Engineer: An aspartate sits in a loop just past a helix of Prp, the ribosomal processing cysteine protease from Bacillales, and a nanobody is modelled against that site.

The target is: MIQVTIYRNDNRITAFKLSGHADSGPYGYDLVCAGVSAVSIGTVNAVMTLCDADLQIEQGEDGGYLYVQIPTNAVDNIEQVQLLFEGMLVSLQSIESEYGEFIKIRTL

The starting nanobody is: EVQLVESGGGVVQPGGSLRLSCAASGFTVSTAPLYWYRQAAGIERELIASINVLGTTKYVDSVKGRFTISRDNSENTMYLQMNSLRAEDTGLYYCAAKALGPGSPLVELYWGQGTLVTVSS

Backbone model:
């Protein structure tokens, strides 16, 4: 099961966490894992490249864990960063809508 | 392998000019945010200029109007033009880039080795 946790403060995304997106699983699980990885890592790279944001990234060696924090103190492009991460969430929710047996999204 | 190699540092009199170069390999400068930092003796390294992938530039107040960051995509090189140099501009100058290196799935910050600029009368 891929677990997605979205952390919010004042209706803004402050961090997200993924786990289980590199694990072996039933038929179709690998496809969902690839999709989740592409969306999440692609968004992180887009934020760092396009928004000049300093993200704090923690990644497990086997690729089964990713934790990303948005620092609160130095984001000049906060609205652009939020738009990209909200877009990431929309994409992940689209995957969850079709593959809810393999992925669960929660907001804290 | 991502590499950044600075050149163009040297000794110059106050009011003089220098142009620093940063030759990049392992990524394309047009696809990455690029930075110049400087470090004076006994002080922590500070960001002084940046250029993003859209060409938008930013400068700290102490260099604004005197320094210009630019890039040349055909040479895969970025530059820092430093005019009206002052004694307080003396320090070690580093280029840096947020780039996607070969075999890496995540963008990372890469640094050059530094080039020394001395402004003295």
């Amino acid at each position: 099961m891929i677990q997605v946790t979205i952390y919010r403060n004042d209706n803004r995304i402050t961090a997200f966490k993924l786990s289980g997106h590199a694990d072996s699983g039933p038929y179709g699980y690998d496809l969902v894992c690839a999709g989740v990885s592409a969306v999440s890592i692609g968004t992180v790279n887009a934020v760092m490249t396009l928004c000049d944001a300093d993200l704090q990234i923690e990644q497990g060696e086997d690729g089964g864990y990713l934790y990303v924090q948005i620092p609160t103190n130095a984001v000049d492009n906060i609205e652009q960063v939020q738009l990209l991460f909200e877009g990431m969430l929309v994409s992940l929710q689209s995957i969850e809508s079709e593959y809810g047996e393999f992925i669960k999204i929660r907001t804290l | 392998e991502v590499q950044l190699v600075e050149s163009g540092g040297g000794v110059v009199q106050p009011g003089g000019s220098l142009r620093l170069s940063c030759a990049a390999s392992g990524f394309t400068v047009s696809t990455a945010p690029l930075y110049w930092y400087r470090q004076a003796a006994g002080i922590e390294r500070e960001l002084i200029a940046s250029i993003n992938v859209l060409g938008t530039t930013k400068y700290v107040d102490s260099v604004k109007g005197r320094f210009t960051i630019s890039r040349d995509n055909s040479e895969n090189t970025m530059y820092l033009q430093m005019n009206s140099l002052r004694a307080e501009d003396t320090g070690l100058y580093y280029c840096a880039a947020k780039a996607l290196g070969p075999g890496s799935p995540l963008v990372e910050l890469y640094w050059g080795q530094g080039t020394l600029v001395t402004v003295s009368s």

How do they meet?

Analyst: With each chain numbered sequentially, not by an antibody scheme, that aspartate is target Asp52. Binder Tyr35 hydrogen-bonds to it, and binder Lys98 forms salt bridges with it and target Asp54. Binder Pro33 and residues 105 to 107 lie along the helix, while binder Lys58 pairs with target Asp76. All structures and binding outcomes here are computer predictions, not measurements.

Engineer: What does K98N in CDR3 do?

Analyst: Predicted affinity is far lower. Asparagine is too short and neutral to reproduce the salt bridges to target Asp52 and Asp54, which may be why no reliable binding pose emerges.

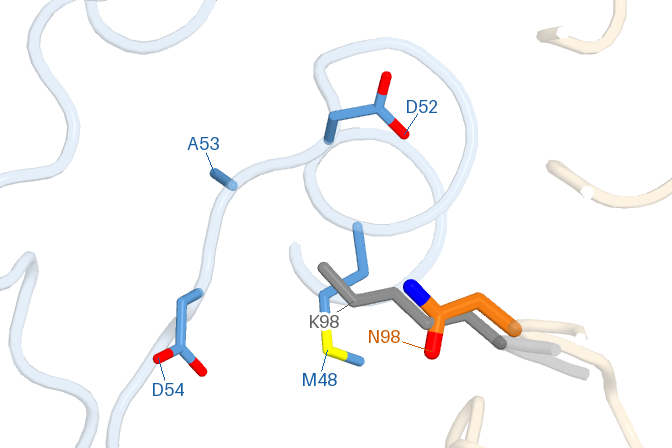
K98N beside target Met48, Asp52, Ala53 and Asp54, with the old side chain gray, the new one orange and target residues blue. In every panel, a dashed line is a polar contact in that particular model; the text counts only contacts that most of the models share.

Engineer: And K98S with V53T in CDR2?

Analyst: This mutant underperforms badly in silico and cannot be placed with confidence. Binder Val53 only grazes target Thr49 and Leu50, so the lost charge is the likelier cause, though the changes aren't separated.

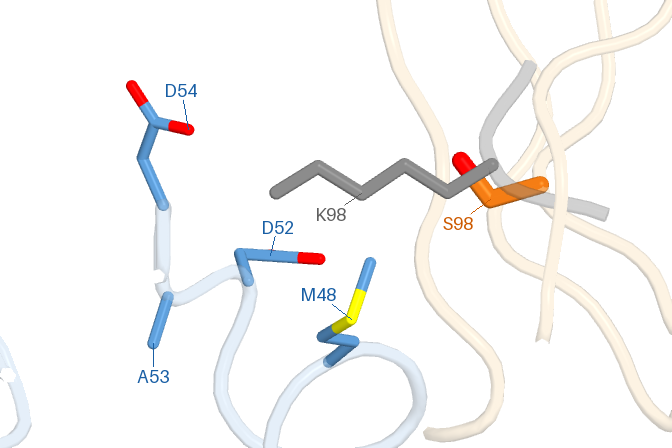
K98S with target Met48, Asp52, Ala53 and Asp54.

Engineer: What about L100I in CDR3?

Analyst: Predicted affinity is about the same. Either isomer merely brushes target Asn45, so moving the branch presumably matters little.

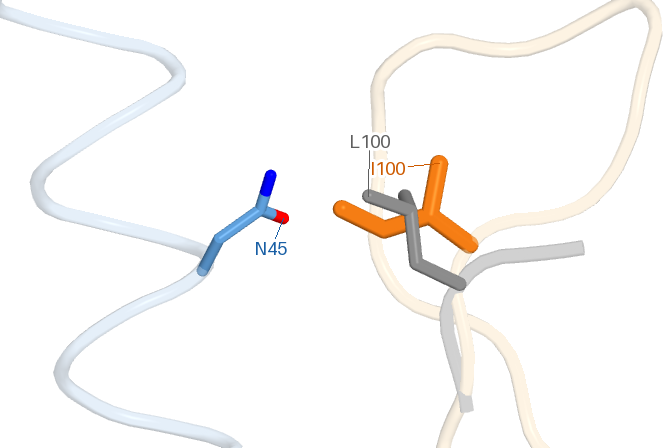
L100I near target Asn45.

Engineer: T31S in CDR1?

Analyst: It performs comparably in silico. With or without threonine's methyl group, contact with target Thr49 is marginal.

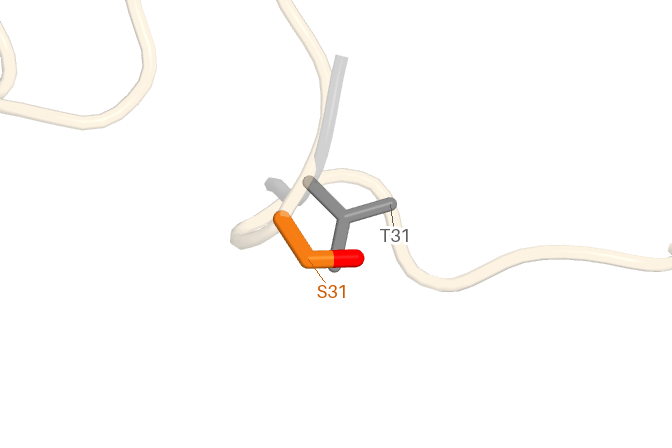
T31S, with no target residue close enough to draw.

Engineer: How does V53Q fare?

Analyst: Predicted affinity holds level. Glutamine turns valine's glancing contact with target Thr49 into packing and a hydrogen bond. Binder Lys98 gains a bond to the target Met48 backbone, and binder Val107 reaches Thr49. However, the salt bridge to target Asp76 disappears, perhaps offsetting those gains.

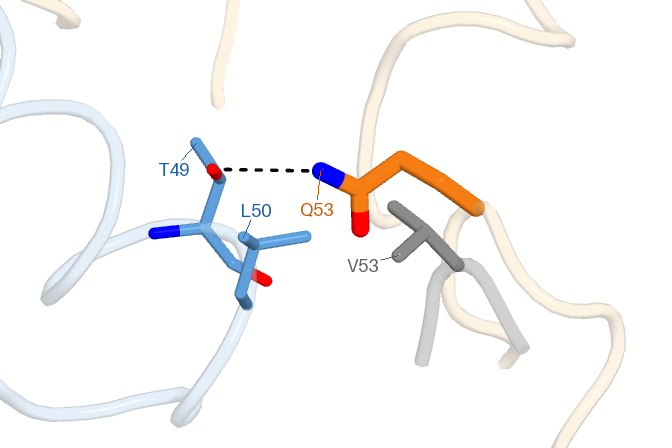
V53Q beside target Thr49 and Leu50.

Engineer: And P33D in CDR1?

Analyst: Predicted affinity is much lower. Proline rests against target Thr49, whereas the mutant has no dependable pose. A carboxylate so near target Asp52 is probably repelled. The starting sequence remains the working design.

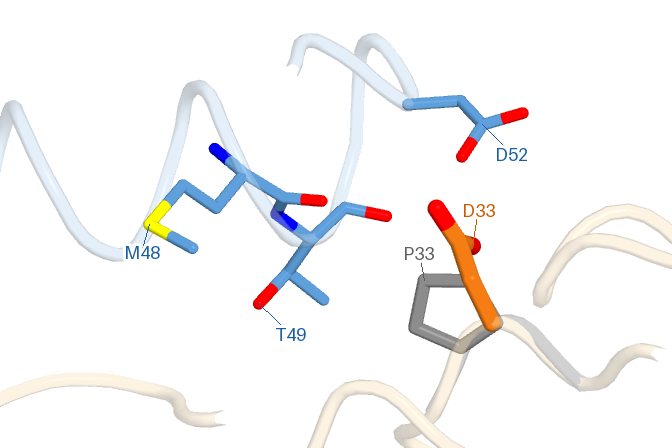
P33D laid onto the earlier design's pose, with target Met48, Thr49 and Asp52.

Engineer: What happens with P105E in CDR3?

Analyst: It outperforms the start in silico and becomes the working design. Both residues hydrogen-bond through their backbone to target Asn45, so the contacts don't explain the gain. Removing proline's ring might let the loop settle more easily.

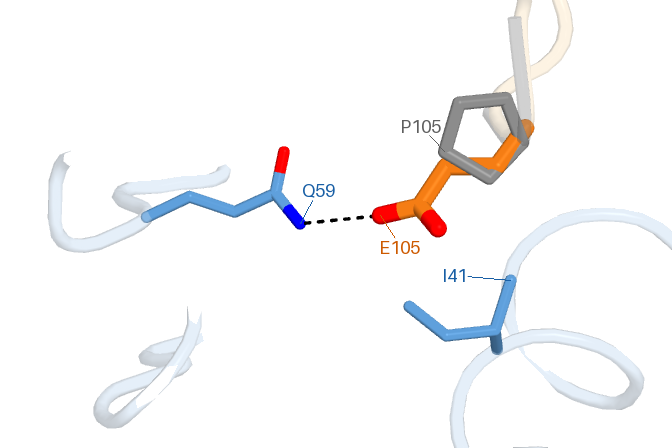
P105E with target Ile41 and Gln59.

Engineer: L100G together with V107I, both in CDR3?

Analyst: Predicted affinity is lower than the working design's. Glycine gives up leucine's faint contact with target Asn45. Isoleucine keeps valine's backbone bond to Asn45 and its packing against Asn45 and Met48, and both it and binder Val53 now rest on target Thr49. Added flexibility or crowding could be responsible, but neither change is isolated.

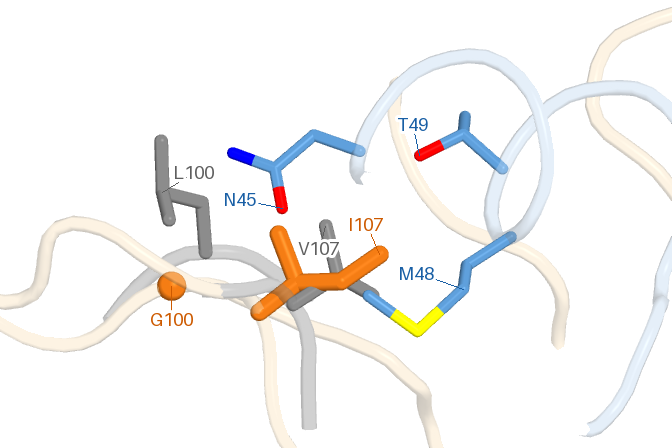
V107I and L100G with target Asn45, Met48 and Thr49.

Engineer: What about P33A?

Analyst: It roughly ties in silico, so proline stays. Alanine still sits against target Thr49. Binder Asn52 gains a bond to the target Leu50 backbone, and binder Val53 closes in on Thr49 and Leu50, without evident benefit.

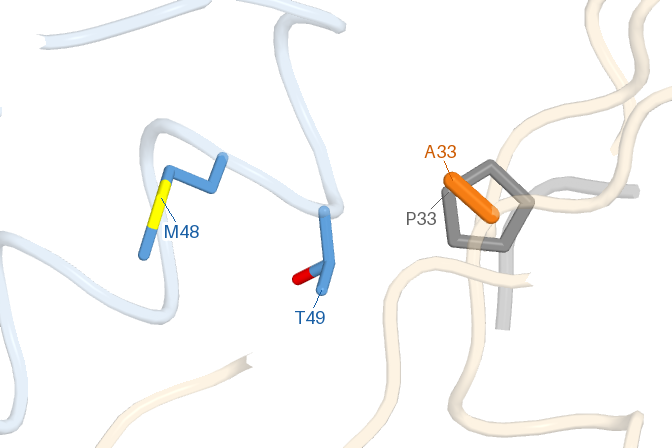
P33A beside target Met48 and Thr49.

Engineer: E105I combined with V107A?

Analyst: The pair underperforms by a wide margin in silico. Both backbone bonds to target Asn45 survive, and isoleucine adds contact with target Ile41, but alanine loses valine's packing against Asn45 and Met48. That loss is a plausible cause, although removing the glutamate may contribute.

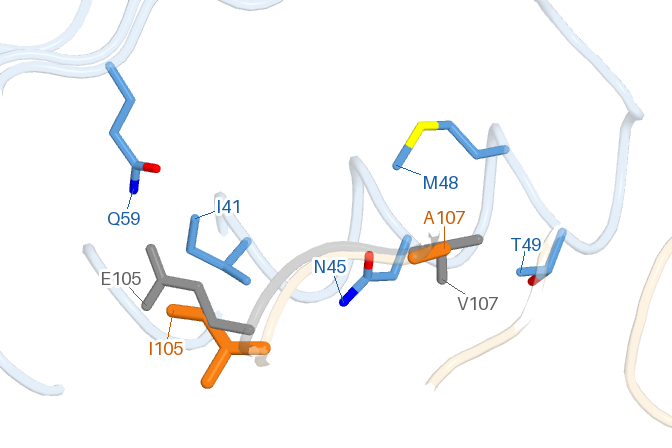
E105I and V107A with target Ile41, Asn45, Met48, Thr49 and Gln59.

Engineer: And Y35H in CDR1 with V53G?

Analyst: Predicted affinity is higher, and both changes join P105E in the working design. Histidine keeps tyrosine's hydrogen bond to target Asp52 and also lies against it, as binder Pro33 now does. Where valine only skimmed target Thr49 and Leu50, glycine makes backbone-to-backbone hydrogen bonds with them. Binder Asn52 also packs against Leu50 and bonds to its backbone. Smaller residues may allow a closer approach, but neither change can take the credit alone.

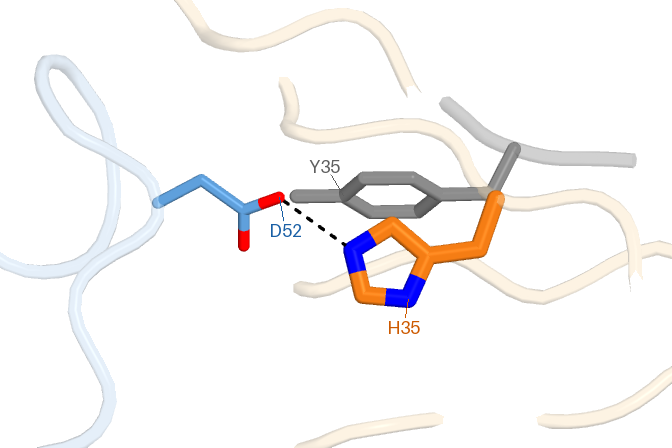
Y35H beside target Asp52.

Engineer: What does K98Y do?

Analyst: Predicted affinity falls sharply. Lysine bridges target Asp52 and Asp54 and bonds to the target Ala53 backbone. Tyrosine scarcely meets Asp52, and the pose shifts. Bulk apparently cannot replace positive charge at this acidic loop.

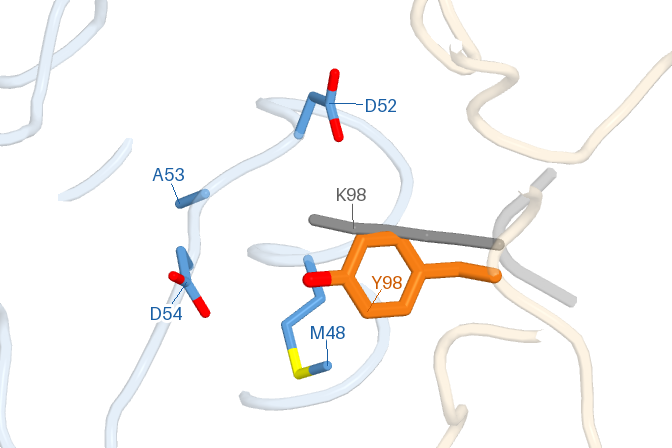
K98Y with target Met48, Asp52, Ala53 and Asp54.

Engineer: And P33A on the current working design?

Analyst: Here it outperforms in silico and is carried forward. Alanine keeps proline's contacts with target Thr49 and Asp52, while binder Val107 gains packing against Thr49. The same change was neutral before Y35H and V53G, so its value seems to depend on its neighbours.

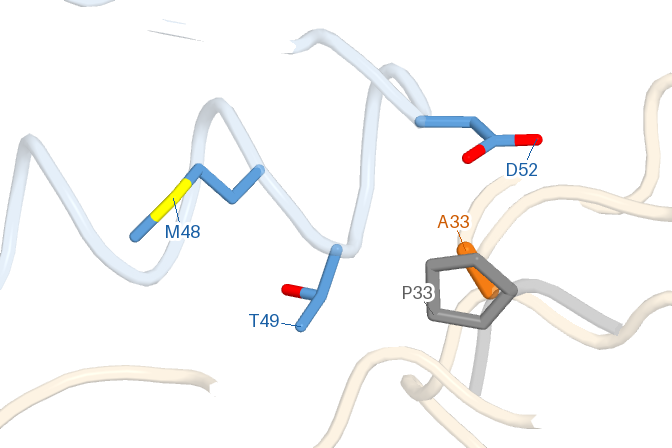
P33A with target Met48, Thr49 and Asp52.

Engineer: How about L100Q?

Analyst: There is no appreciable change in predicted affinity, and leucine stays. Glutamine also just grazes target Asn45, suggesting this position needn't be hydrophobic.

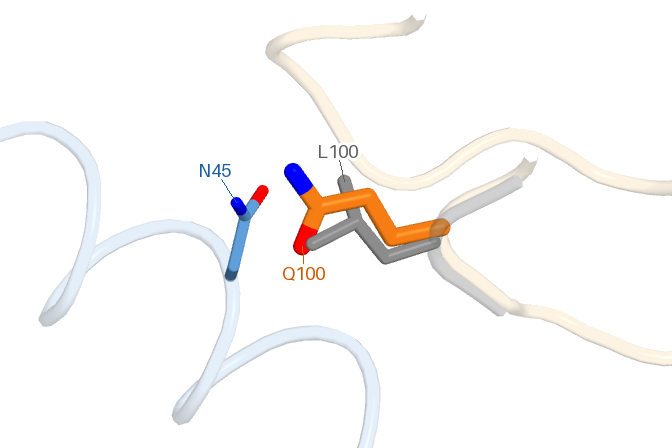
L100Q near target Asn45.

Engineer: S50T in CDR2?

Analyst: The mutant is on a par in silico and isn't kept. Both small hydroxyl side chains sit at the fringe of target Asp52, and the added methyl finds nothing new.

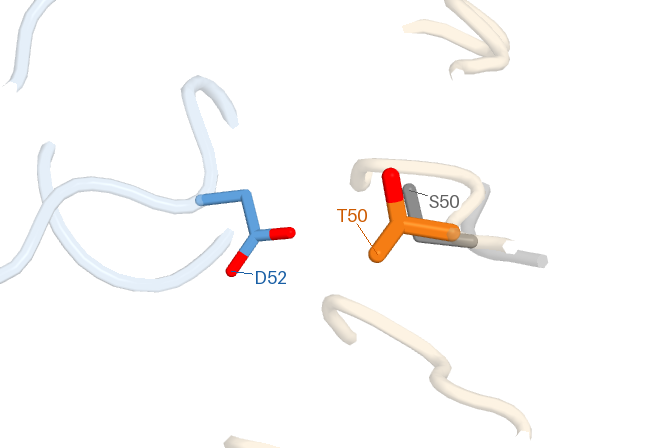
S50T near target Asp52.

Engineer: K58R, also in CDR2?

Analyst: Predicted affinity is essentially unchanged, so lysine remains. Arginine reproduces both the packing and the salt bridge with target Asp76, as suits another long, positive side chain.

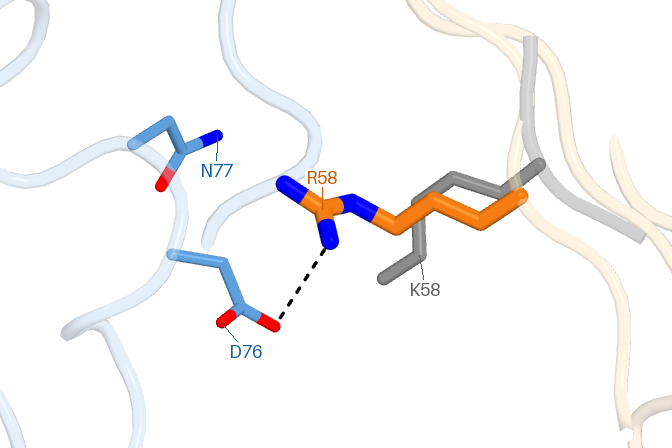
K58R with target Asp76 and Asn77.

Engineer: And K98R?

Analyst: It about matches the working design in silico and isn't adopted. Arginine keeps the salt bridge to target Asp52 and lies against both aspartates, but lacks lysine's bridge to Asp54 and its bond to the Asp52 backbone. Retaining the charge is probably what distinguishes it from asparagine, serine and tyrosine.

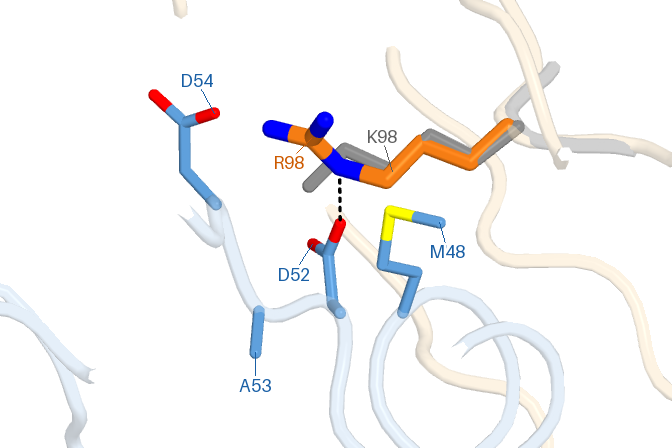
K98R with target Met48, Asp52, Ala53 and Asp54.

Engineer: Which design ranks highest overall?

Analyst: The one carrying P33A, Y35H, V53G and P105E. Its predicted affinity is far higher than the start's, and its interface is modelled with confidence.

Its sequence is: EVQLVESGGGVVQPGGSLRLSCAASGFTVSTAALHWYRQAAGIERELIASINGLGTTKYVDSVKGRFTISRDNSENTMYLQMNSLRAEDTGLYYCAAKALGPGSELVELYWGQGTLVTVSS

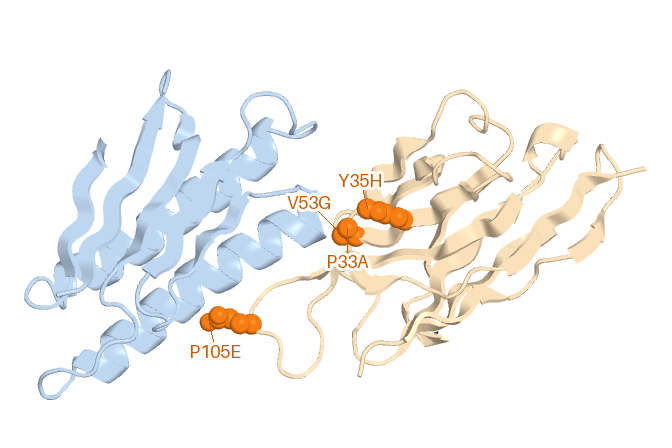
The whole final complex, with the target pale blue, the binder pale orange and side chains that differ from the start as orange spheres.

Engineer: So what does this target want from a binder?

Analyst: The predictions favor a positive side chain, lysine or arginine, at binder position 98, facing target Asp52 and Asp54. Either also serves at 58, opposite target Asp76.

Around the helix's end they favor a compact binder surface. His35, bonded to target Asp52, comes paired with Gly53, and Ala33 helps once those two are present. In that arrangement the backbones of binder Gly53 and Leu54 bond to those of target Thr49 and Leu50.

Along the helix, binder Glu105 and Val107 hold target Asn45 through their backbones. In the final model Glu105 also touches target Ile41 and bonds to Gln59, binder Leu106 covers target Ile41 and Ile57, and Val107 supplies hydrophobic packing against target Met48 and Thr49.

Binder positions 31, 50 and 100 tolerate the single changes tried. The predictions argue against a neutral residue at 98 or an aspartate at 33 and, less certainly because they come in paired changes, against glycine at 100 or alanine at 107.